The binder covers a patch of a peptidylprolyl isomerase from Cyclophyllidea made up of an exposed strand, the loop that follows it, and a neighbouring stretch from later in the chain. This surface offers backbone hydrogen bonds, hydrophobic side chains and a scattering of charges. The starting design is a 63-residue minibinder with two helices and two strands.

Target sequence: MLLTLAVGLVCVAGLNAEKLKEVEVEILGVPCRKFVQKGDYVHVFYVGRLYESKKQFDSNVGGEPIRITVGGGQVIAGWEEGLVGTCEGERRRLRIPSSMGYGARGYGDLIPPDSDLEFDIEVVRIDKRKEEF

Starting binder: VYTEEELEEYKKFLISLGFKEENVSVSLEPKPDGSFYPYVRVKLNKNELRLYEAYRELFEPKQ

The two are predicted to dock like this:
């Protein structure tokens, strides 16, 4: 009865790292007055890690913040979901399912296929995009 | 700069909106200079994040 043994092996779920189903957000914040909106330019520090192993694959801590346009399609979907509404000076930890990251393809040698991601992000400055009309 | 007491008020406000107590806490977080700074730590799923962002502006800090 190999089928029952195969079901028994499926309880590997108790030993596996959790797969993310949606973006999870942990906020380190204070009452907010200025926050990210789609179209804004944001200056951020970040540390990116593989969620399961916690292995760091990228960071700009110790250098200059990067400037990105929110909602411009320039970053993974999980970042855009996690950045909108972030206060200036706020820190967020984003846990991003692979479907909102680099998916089944991954990214070069740094991010394997189907990798869930964890980012620590700090928005140090928001330059509001001016909308005419 | 907020004190821990002021951030406990913010935590209570968030709980009054319906956020779970186990997901909201006042936390001291280290700065690079070795000091600690208080924050309100909030763990949220996607729907809770929308509620947080919609209603956090209603908080009236005491003077």

All structures and binding outcomes here are computed predictions, with nothing measured in the lab. Each candidate is built on and compared with the baseline, the best design so far. Substitutions are always in the binder, and target residues are marked as such.

## Candidate 1: Tyr10 and Arg56

What happens with phenylalanine in place of Tyr10 and methionine in place of Arg56? Tyr10, in the first helix, rests on target Val30 and Pro31. Arg56, in the second, touches target Cys32 and hydrogen-bonds to the backbone of target Gly85.

Prediction: The candidate scores below the baseline and has no reliable bound structure. Methionine cannot donate arginine's hydrogen bond, which may contribute.

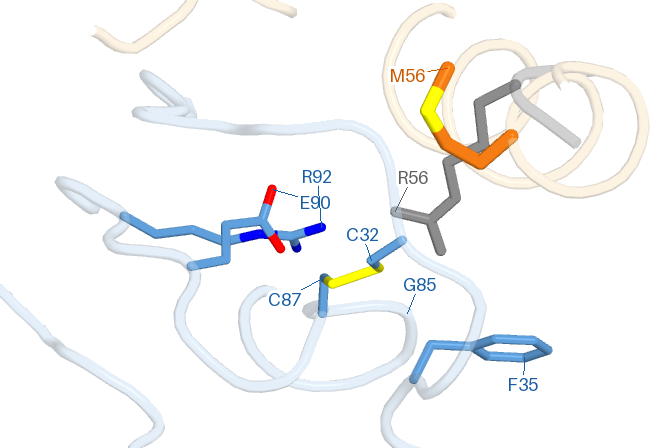
Methionine (orange) in place of Arg56 (gray), with target residues including Cys32, Gly85 and Arg92 in blue. Dashes in these pictures mark polar contacts in a single prediction; a bond that most other predictions lack is treated as absent in the text.

## Candidate 2: Tyr37 and Tyr39

How does the second strand respond to lysine in place of Tyr37 and glutamine in place of Tyr39? Tyr37 has no lasting target contact, while Tyr39 lies against target Leu28, Gly29 and Arg91.

Prediction: Predicted binding is far weaker. The binder's placement becomes uncertain, so the contacts cannot show which substitution is responsible.

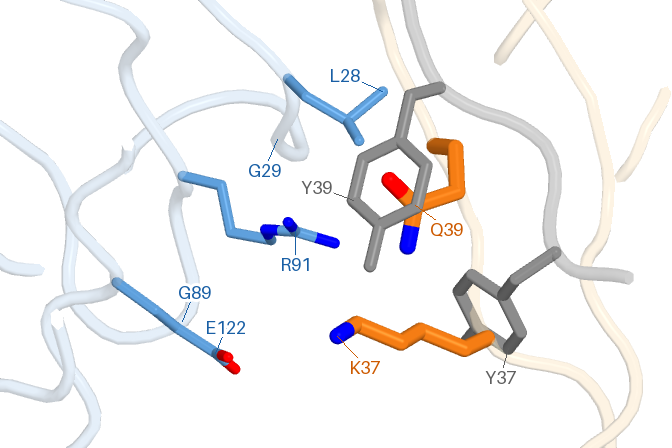
Lysine and glutamine in place of Tyr37 and Tyr39, near target Leu28, Gly29 and Arg91.

## Candidate 3: Glu53 and Glu57

What about isoleucine in place of Glu53 and glutamine in place of Glu57, both in the second helix? Glu53 touches target Gly85 and forms a salt bridge with target Arg92. Glu57 leans on target Phe35.

Prediction: The pair is predicted to boost binding, and this becomes the baseline. Ile53 gives up the salt bridge but covers target Val84 and Gly85, while Gln57 stays on target Phe35. Arg56 gains a hydrogen bond to the backbone of target Val30 and leaves target Cys32, and Tyr39 leaves target Arg91. This largely nonpolar patch probably suits uncharged side chains, though neither substitution can be credited alone.

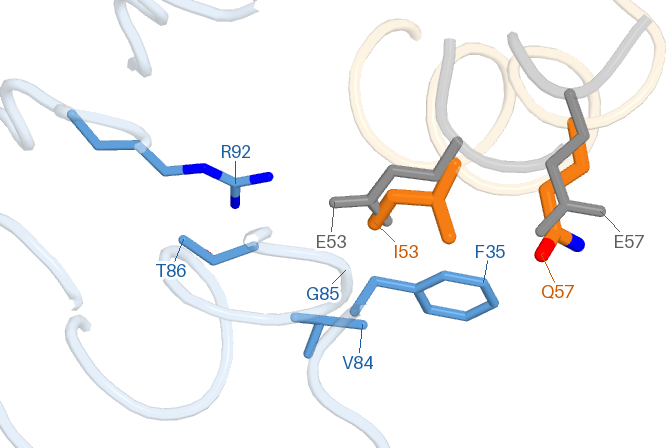
Isoleucine and glutamine in place of Glu53 and Glu57, beside target Phe35, Val84, Gly85 and Arg92.

## Candidate 4: Tyr39 and Lys46

What follows from leucine in place of Tyr39 and arginine in place of Lys46? Tyr39 covers target Leu28 and Gly29, and Lys46, in the second helix, forms a salt bridge with target Glu81.

Prediction: This is expected to be a much weaker binder, with no dependable fit to the target. Leucine stays hydrophobic and arginine stays positive, so the old contacts offer no clear explanation.

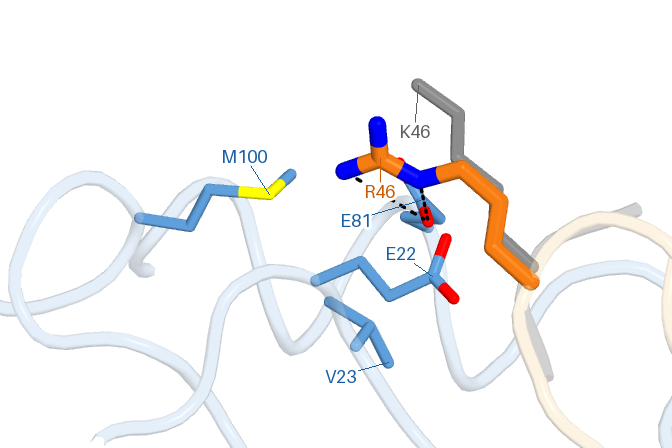
Arginine in place of Lys46, near target Glu22 and Glu81.

## Candidate 5: Pro30 and Ile53

How does the design fare with tryptophan in place of Pro30 and glutamate in place of Ile53? Pro30, in the first strand, grazes target Arg91, and Ile53 sits on target Val84 and Gly85.

Prediction: It scores far below the baseline. Glu53 recovers its salt bridge with target Arg92 but loses target Val84, and Trp30 makes a backbone hydrogen bond to target Arg91. Among other shifts, Lys31 pairs with target Glu122, while Leu7 and Arg56 lose hold of target Val30. Exposed salt bridges may be poor compensation for hydrophobic packing, though the bulky tryptophan could also be responsible.

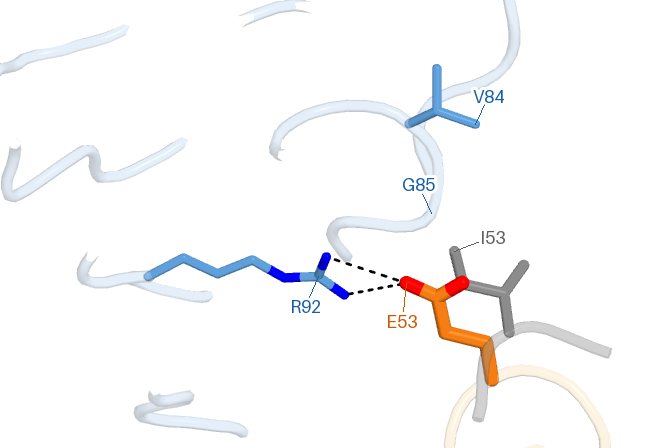
Glutamate in place of Ile53, with target Val84, Gly85 and Arg92.

## Candidate 6: Lys43 and Phe59

What is the effect of proline in place of Lys43 and methionine in place of Phe59? Lys43, in the second strand, touches target Glu26. Phe59, in the binder's tail, meets target Pro31.

Prediction: The substitutions are predicted to diminish binding sharply, and no trustworthy complex emerges. Proline lacks a backbone NH and may distort the strand just where its neighbours hydrogen-bond to the target.

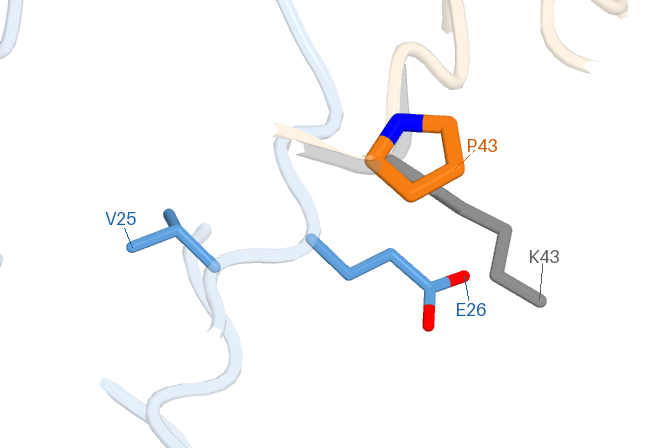
Proline in place of Lys43, overlaid on the baseline's pose beside target Val25 and Glu26.

## Candidate 7: Tyr2 and Val42

What comes of tryptophan in place of Tyr2 and arginine in place of Val42? Tyr2, in the opening loop, rests on target Val30 and Pro31. Val42, in the second strand, pairs backbone to backbone with target Ile27.

Prediction: Predicted binding is much weaker, with the binder's position unresolved. Valine's branched side chain favors strands, so a long, charged replacement may unsettle the pairing. The larger ring at position 2 could also fit poorly.

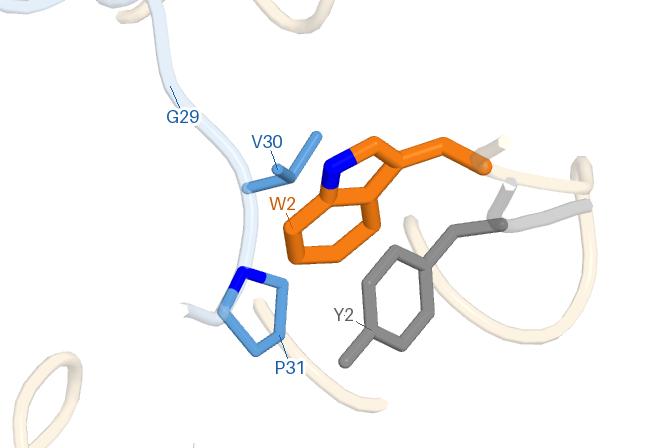
Tryptophan in place of Tyr2, overlaid on the baseline's pose near target Gly29, Val30 and Pro31.

## Candidate 8: Tyr10 and Arg56

How about methionine in place of Tyr10 and tyrosine in place of Arg56? Tyr10 touches target Pro31. Arg56 hydrogen-bonds to the target backbone at Val30 and Gly85 and pairs with target Glu90, despite lying near the positive target Arg92.

Prediction: The candidate scores far below the baseline and finds no convincing position. Tyrosine cannot supply that salt bridge, a plausible cost alongside the loss of the ring at position 10.

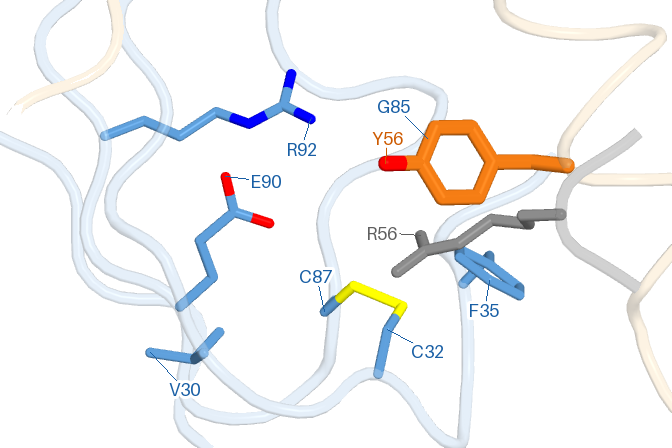
Tyrosine in place of Arg56, among target Val30, Gly85, Glu90 and Arg92.

## Candidate 9: Tyr10 and Ser27

What changes with phenylalanine in place of Tyr10 and valine in place of Ser27? Tyr10 lies on target Pro31, while Ser27, in the first strand, makes no consistent target contact.

Prediction: Predicted binding is stronger, and both substitutions join the baseline. Phe10 stays on target Pro31, and Val27 brushes target Leu28. Glu29 gains a salt bridge with target Arg91, Ile53 reaches target Phe35, and Arg56 trades its bond to target Val30 for contact with target Cys32. Valine may steady the strand, or the less polar ring may sit more comfortably, but their effects are not separated.

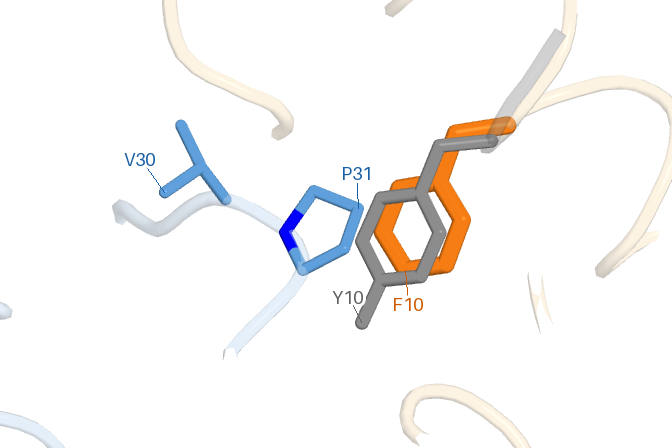
Phenylalanine in place of Tyr10, beside target Val30 and Pro31.

## Candidate 10: Tyr39 and Arg56

Where do arginine in place of Tyr39 and lysine in place of Arg56 lead? Tyr39 covers target Leu28 and Gly29. Arg56 engages target Cys32, Gly85 and Glu90.

Prediction: Predicted binding is essentially unchanged, and the baseline stays. Arg39 keeps tyrosine's contacts and adds a hydrogen bond to the backbone of target Gly89. Lys56 still bonds to target Gly85 but exchanges target Cys32 and Glu90 for target Pro31 and Phe35. The gains and losses may cancel.

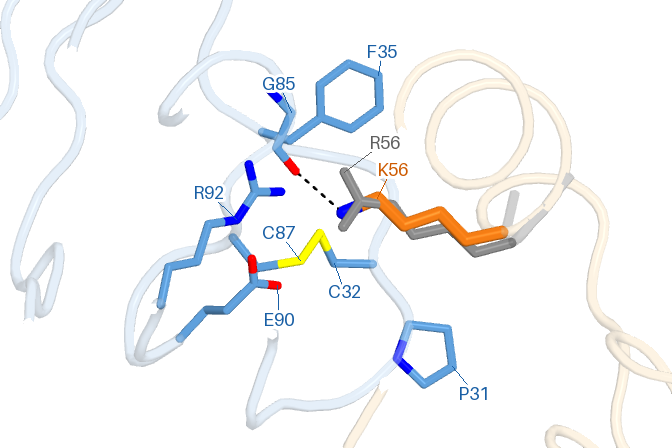
Lysine in place of Arg56, with target Pro31, Phe35, Gly85 and Glu90.

## Candidate 11: Arg56 and Phe59

What if lysine in place of Arg56 comes with isoleucine in place of Phe59? Arg56 contacts target Cys32, Gly85 and Glu90, and Phe59 rests against target Pro31.

Prediction: A far weaker binder is expected, without a well-defined complex. Since lysine is tolerated in candidate 10, suspicion falls on isoleucine, which lacks a flat ring to lay against proline. However, Arg39 may mask a cost of lysine in that candidate.

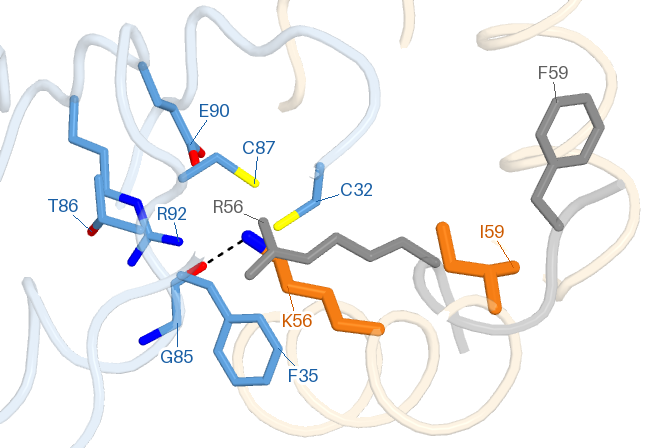
Lysine and isoleucine in place of Arg56 and Phe59, near target Cys32, Phe35, Gly85 and Glu90.

## Candidate 12: Pro38 and Leu44

What do glutamine in place of Pro38 and histidine in place of Leu44 do to the second strand? Pro38 only skims target Val30. Leu44 pairs with the backbone of target Val25 and presses against target Ile27.

Prediction: They are predicted to diminish binding greatly, leaving the bound arrangement in doubt. Polar histidine is probably a poor partner for isoleucine, and removing proline may loosen the binder's fold.

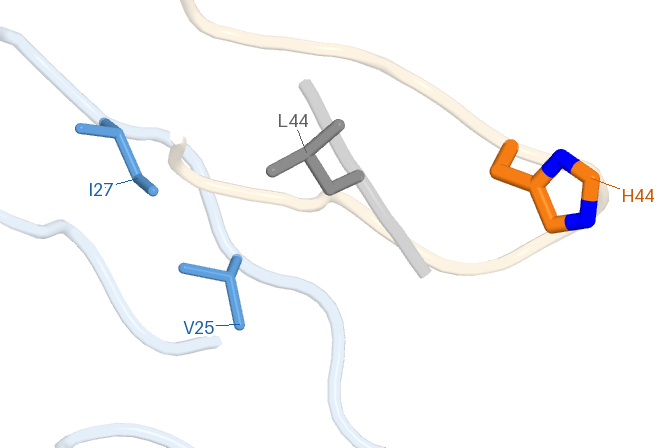
Histidine in place of Leu44, overlaid on the baseline's pose with target Val25 and Ile27.

## Candidate 13: Phe10 and Tyr52

How do tyrosine in place of Phe10 and tryptophan in place of Tyr52 compare? Phe10 touches target Pro31, and Tyr52 reaches from the second helix to target Ile27.

Prediction: Predicted binding is far weaker, and the binder cannot be placed reliably. Earlier baselines accommodate Tyr10, so crowding by the larger tryptophan seems the likelier cause.

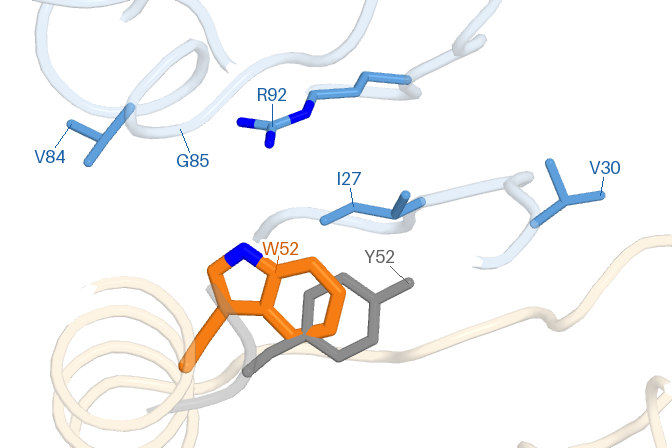
Tryptophan in place of Tyr52, near target Ile27, Val30 and Val84.

## Candidate 14: Arg56 and Phe59

What results from glutamate in place of Arg56 and asparagine in place of Phe59? Arg56 bonds to target Gly85 and Glu90, while Phe59 lies on target Pro31.

Prediction: This scores far below the baseline, with no credible bound structure. Glutamate cannot donate the hydrogen bond and may repel target Glu90, while asparagine removes a hydrophobic ring.

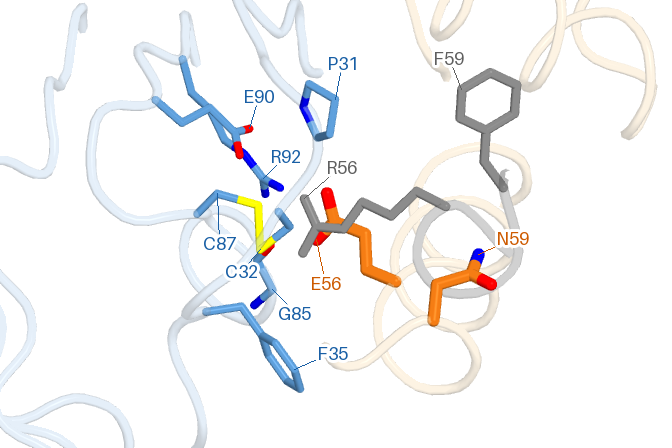
Glutamate and asparagine in place of Arg56 and Phe59, with target Pro31, Gly85, Glu90 and Arg92.

## Candidate 15: Glu4 and Tyr39

What happens with lysine in place of Glu4 and glutamine in place of Tyr39? Glu4, in the first helix, has no regular target partner. Tyr39 covers target Leu28 and Gly29.

Prediction: This is expected to be a stronger binder and becomes the baseline. Gln39 keeps both contacts and Lys4 makes no lasting ones, while Arg56 slips off target Cys32 and Phe59 off target Pro31. The contacts do not explain the gain. Glutamine's acceptance here suggests that candidate 2 suffers from Lys37 or from its different background.

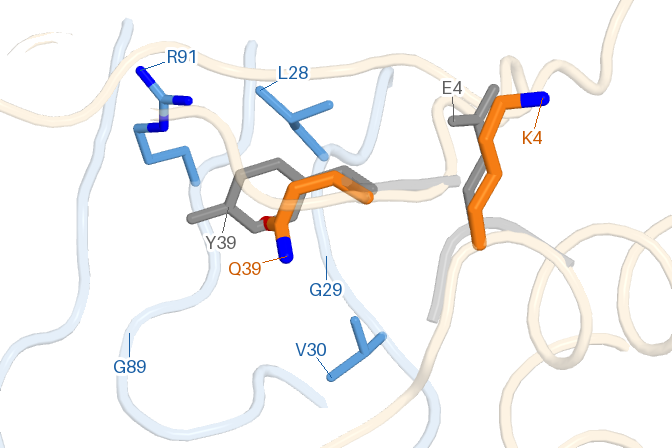
Lysine and glutamine in place of Glu4 and Tyr39, with target Leu28, Gly29 and Arg91.

## Candidate 16: Tyr2 and Glu29

What about phenylalanine in place of Tyr2 and alanine in place of Glu29? Tyr2 sits on target Val30 and Pro31. Glu29, in the first strand, touches target Leu28 and forms a salt bridge with target Arg91.

Prediction: Predicted binding is weaker. Phe2 keeps both contacts and Phe59 returns to target Pro31, but Ala29 hardly reaches either of glutamate's partners. The lost salt bridge and packing are the likely cost.

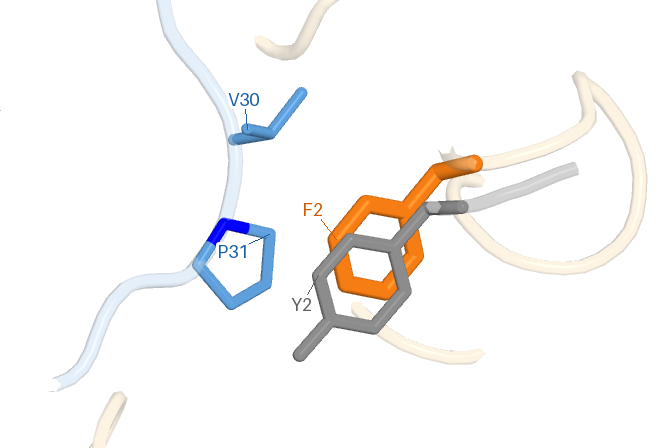
Phenylalanine in place of Tyr2, beside target Val30 and Pro31.

## Candidate 17: Tyr2 and Gln57

How does the design respond to leucine in place of Tyr2 and arginine in place of Gln57? Tyr2 spans target Val30 and Pro31, and Gln57 leans on target Phe35.

Prediction: The pair is predicted to diminish binding markedly. Leu2 retains only target Pro31, while Arg57 stays on target Phe35. A ring may be needed to span both loop residues, and extra positive charge may be unwelcome near target Arg33.

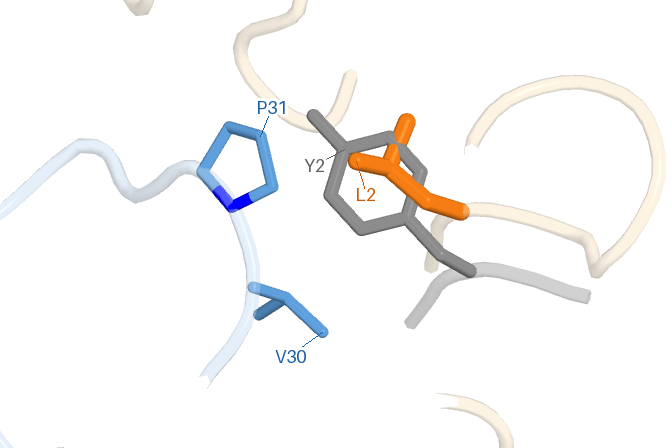
Leucine in place of Tyr2, beside target Val30 and Pro31.

## Candidate 18: Phe10 and Ile53

What is the effect of leucine in place of Phe10 and lysine in place of Ile53? Phe10 meets target Pro31, and Ile53 nestles against target Phe35, Val84 and Gly85.

Prediction: The candidate scores far below the baseline and has no settled position. Lysine probably pays for bringing charge onto a nonpolar patch near the positive target Arg92, and losing the ring may add to the cost.

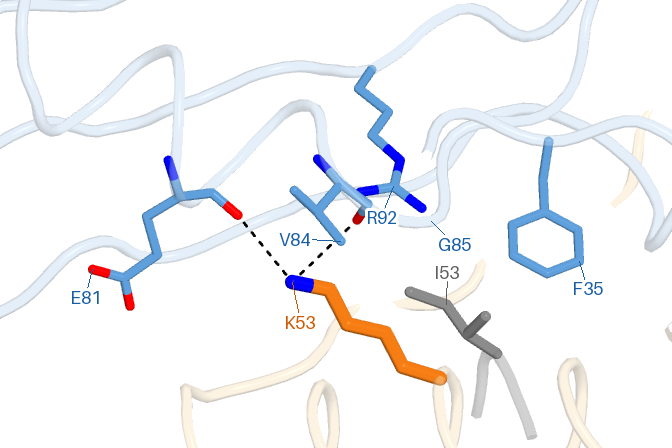
Lysine in place of Ile53, among target Phe35, Val84, Gly85 and Arg92.

## What this target wants

Candidate 15 is the best design overall, with predicted binding far stronger than the starting design's. It carries six substitutions: Lys4, Phe10, Val27, Gln39, Ile53 and Gln57.

Final binder: VYTKEELEEFKKFLISLGFKEENVSVVLEPKPDGSFYPQVRVKLNKNELRLYIAYRQLFEPKQ

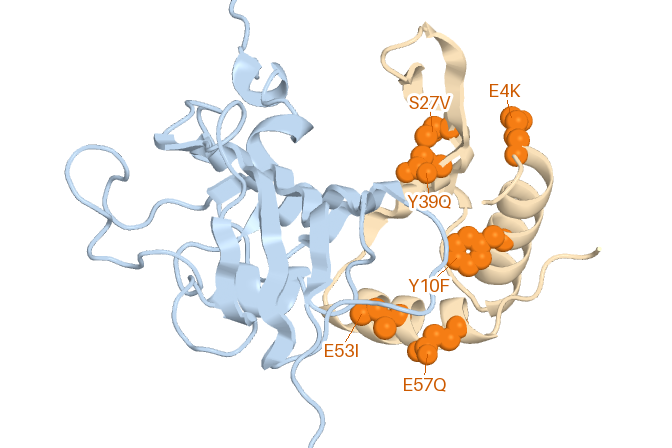
The final complex, with the target in pale blue, the binder in pale orange and the substituted side chains as orange spheres.

The predictions favor an intact strand pairing, with binder Val40, Val42 and Leu44 hydrogen-bonded to the target backbone at Gly29, Ile27 and Val25. Around it, they favor hydrophobic side chains that fit closely: Leu44 and Tyr52 on target Ile27, aromatic rings at binder positions 2 and 10 against target Pro31, and isoleucine at 53 on target Phe35, Val84 and Gly85, with neutral Gln57 alongside. Phe59 also seems worth keeping, although its contact comes and goes.

Charged partners complete the modelled interface. Binder Glu29 pairs with target Arg91, Arg41 with target Glu26, and Glu60 with target Arg33. Position 56 appears to need a positive hydrogen-bond donor for the backbone of target Gly85. Position 39 is more flexible, accepting tyrosine, glutamine or arginine in suitable company.

Because the substitutions come in pairs, individual blame remains an inference. Still, the predictions argue against proline at 43, arginine at 42 or histidine at 44 in the pairing strand, extra bulk at 52, either charge at 53, and removing the rings that face the target's loop.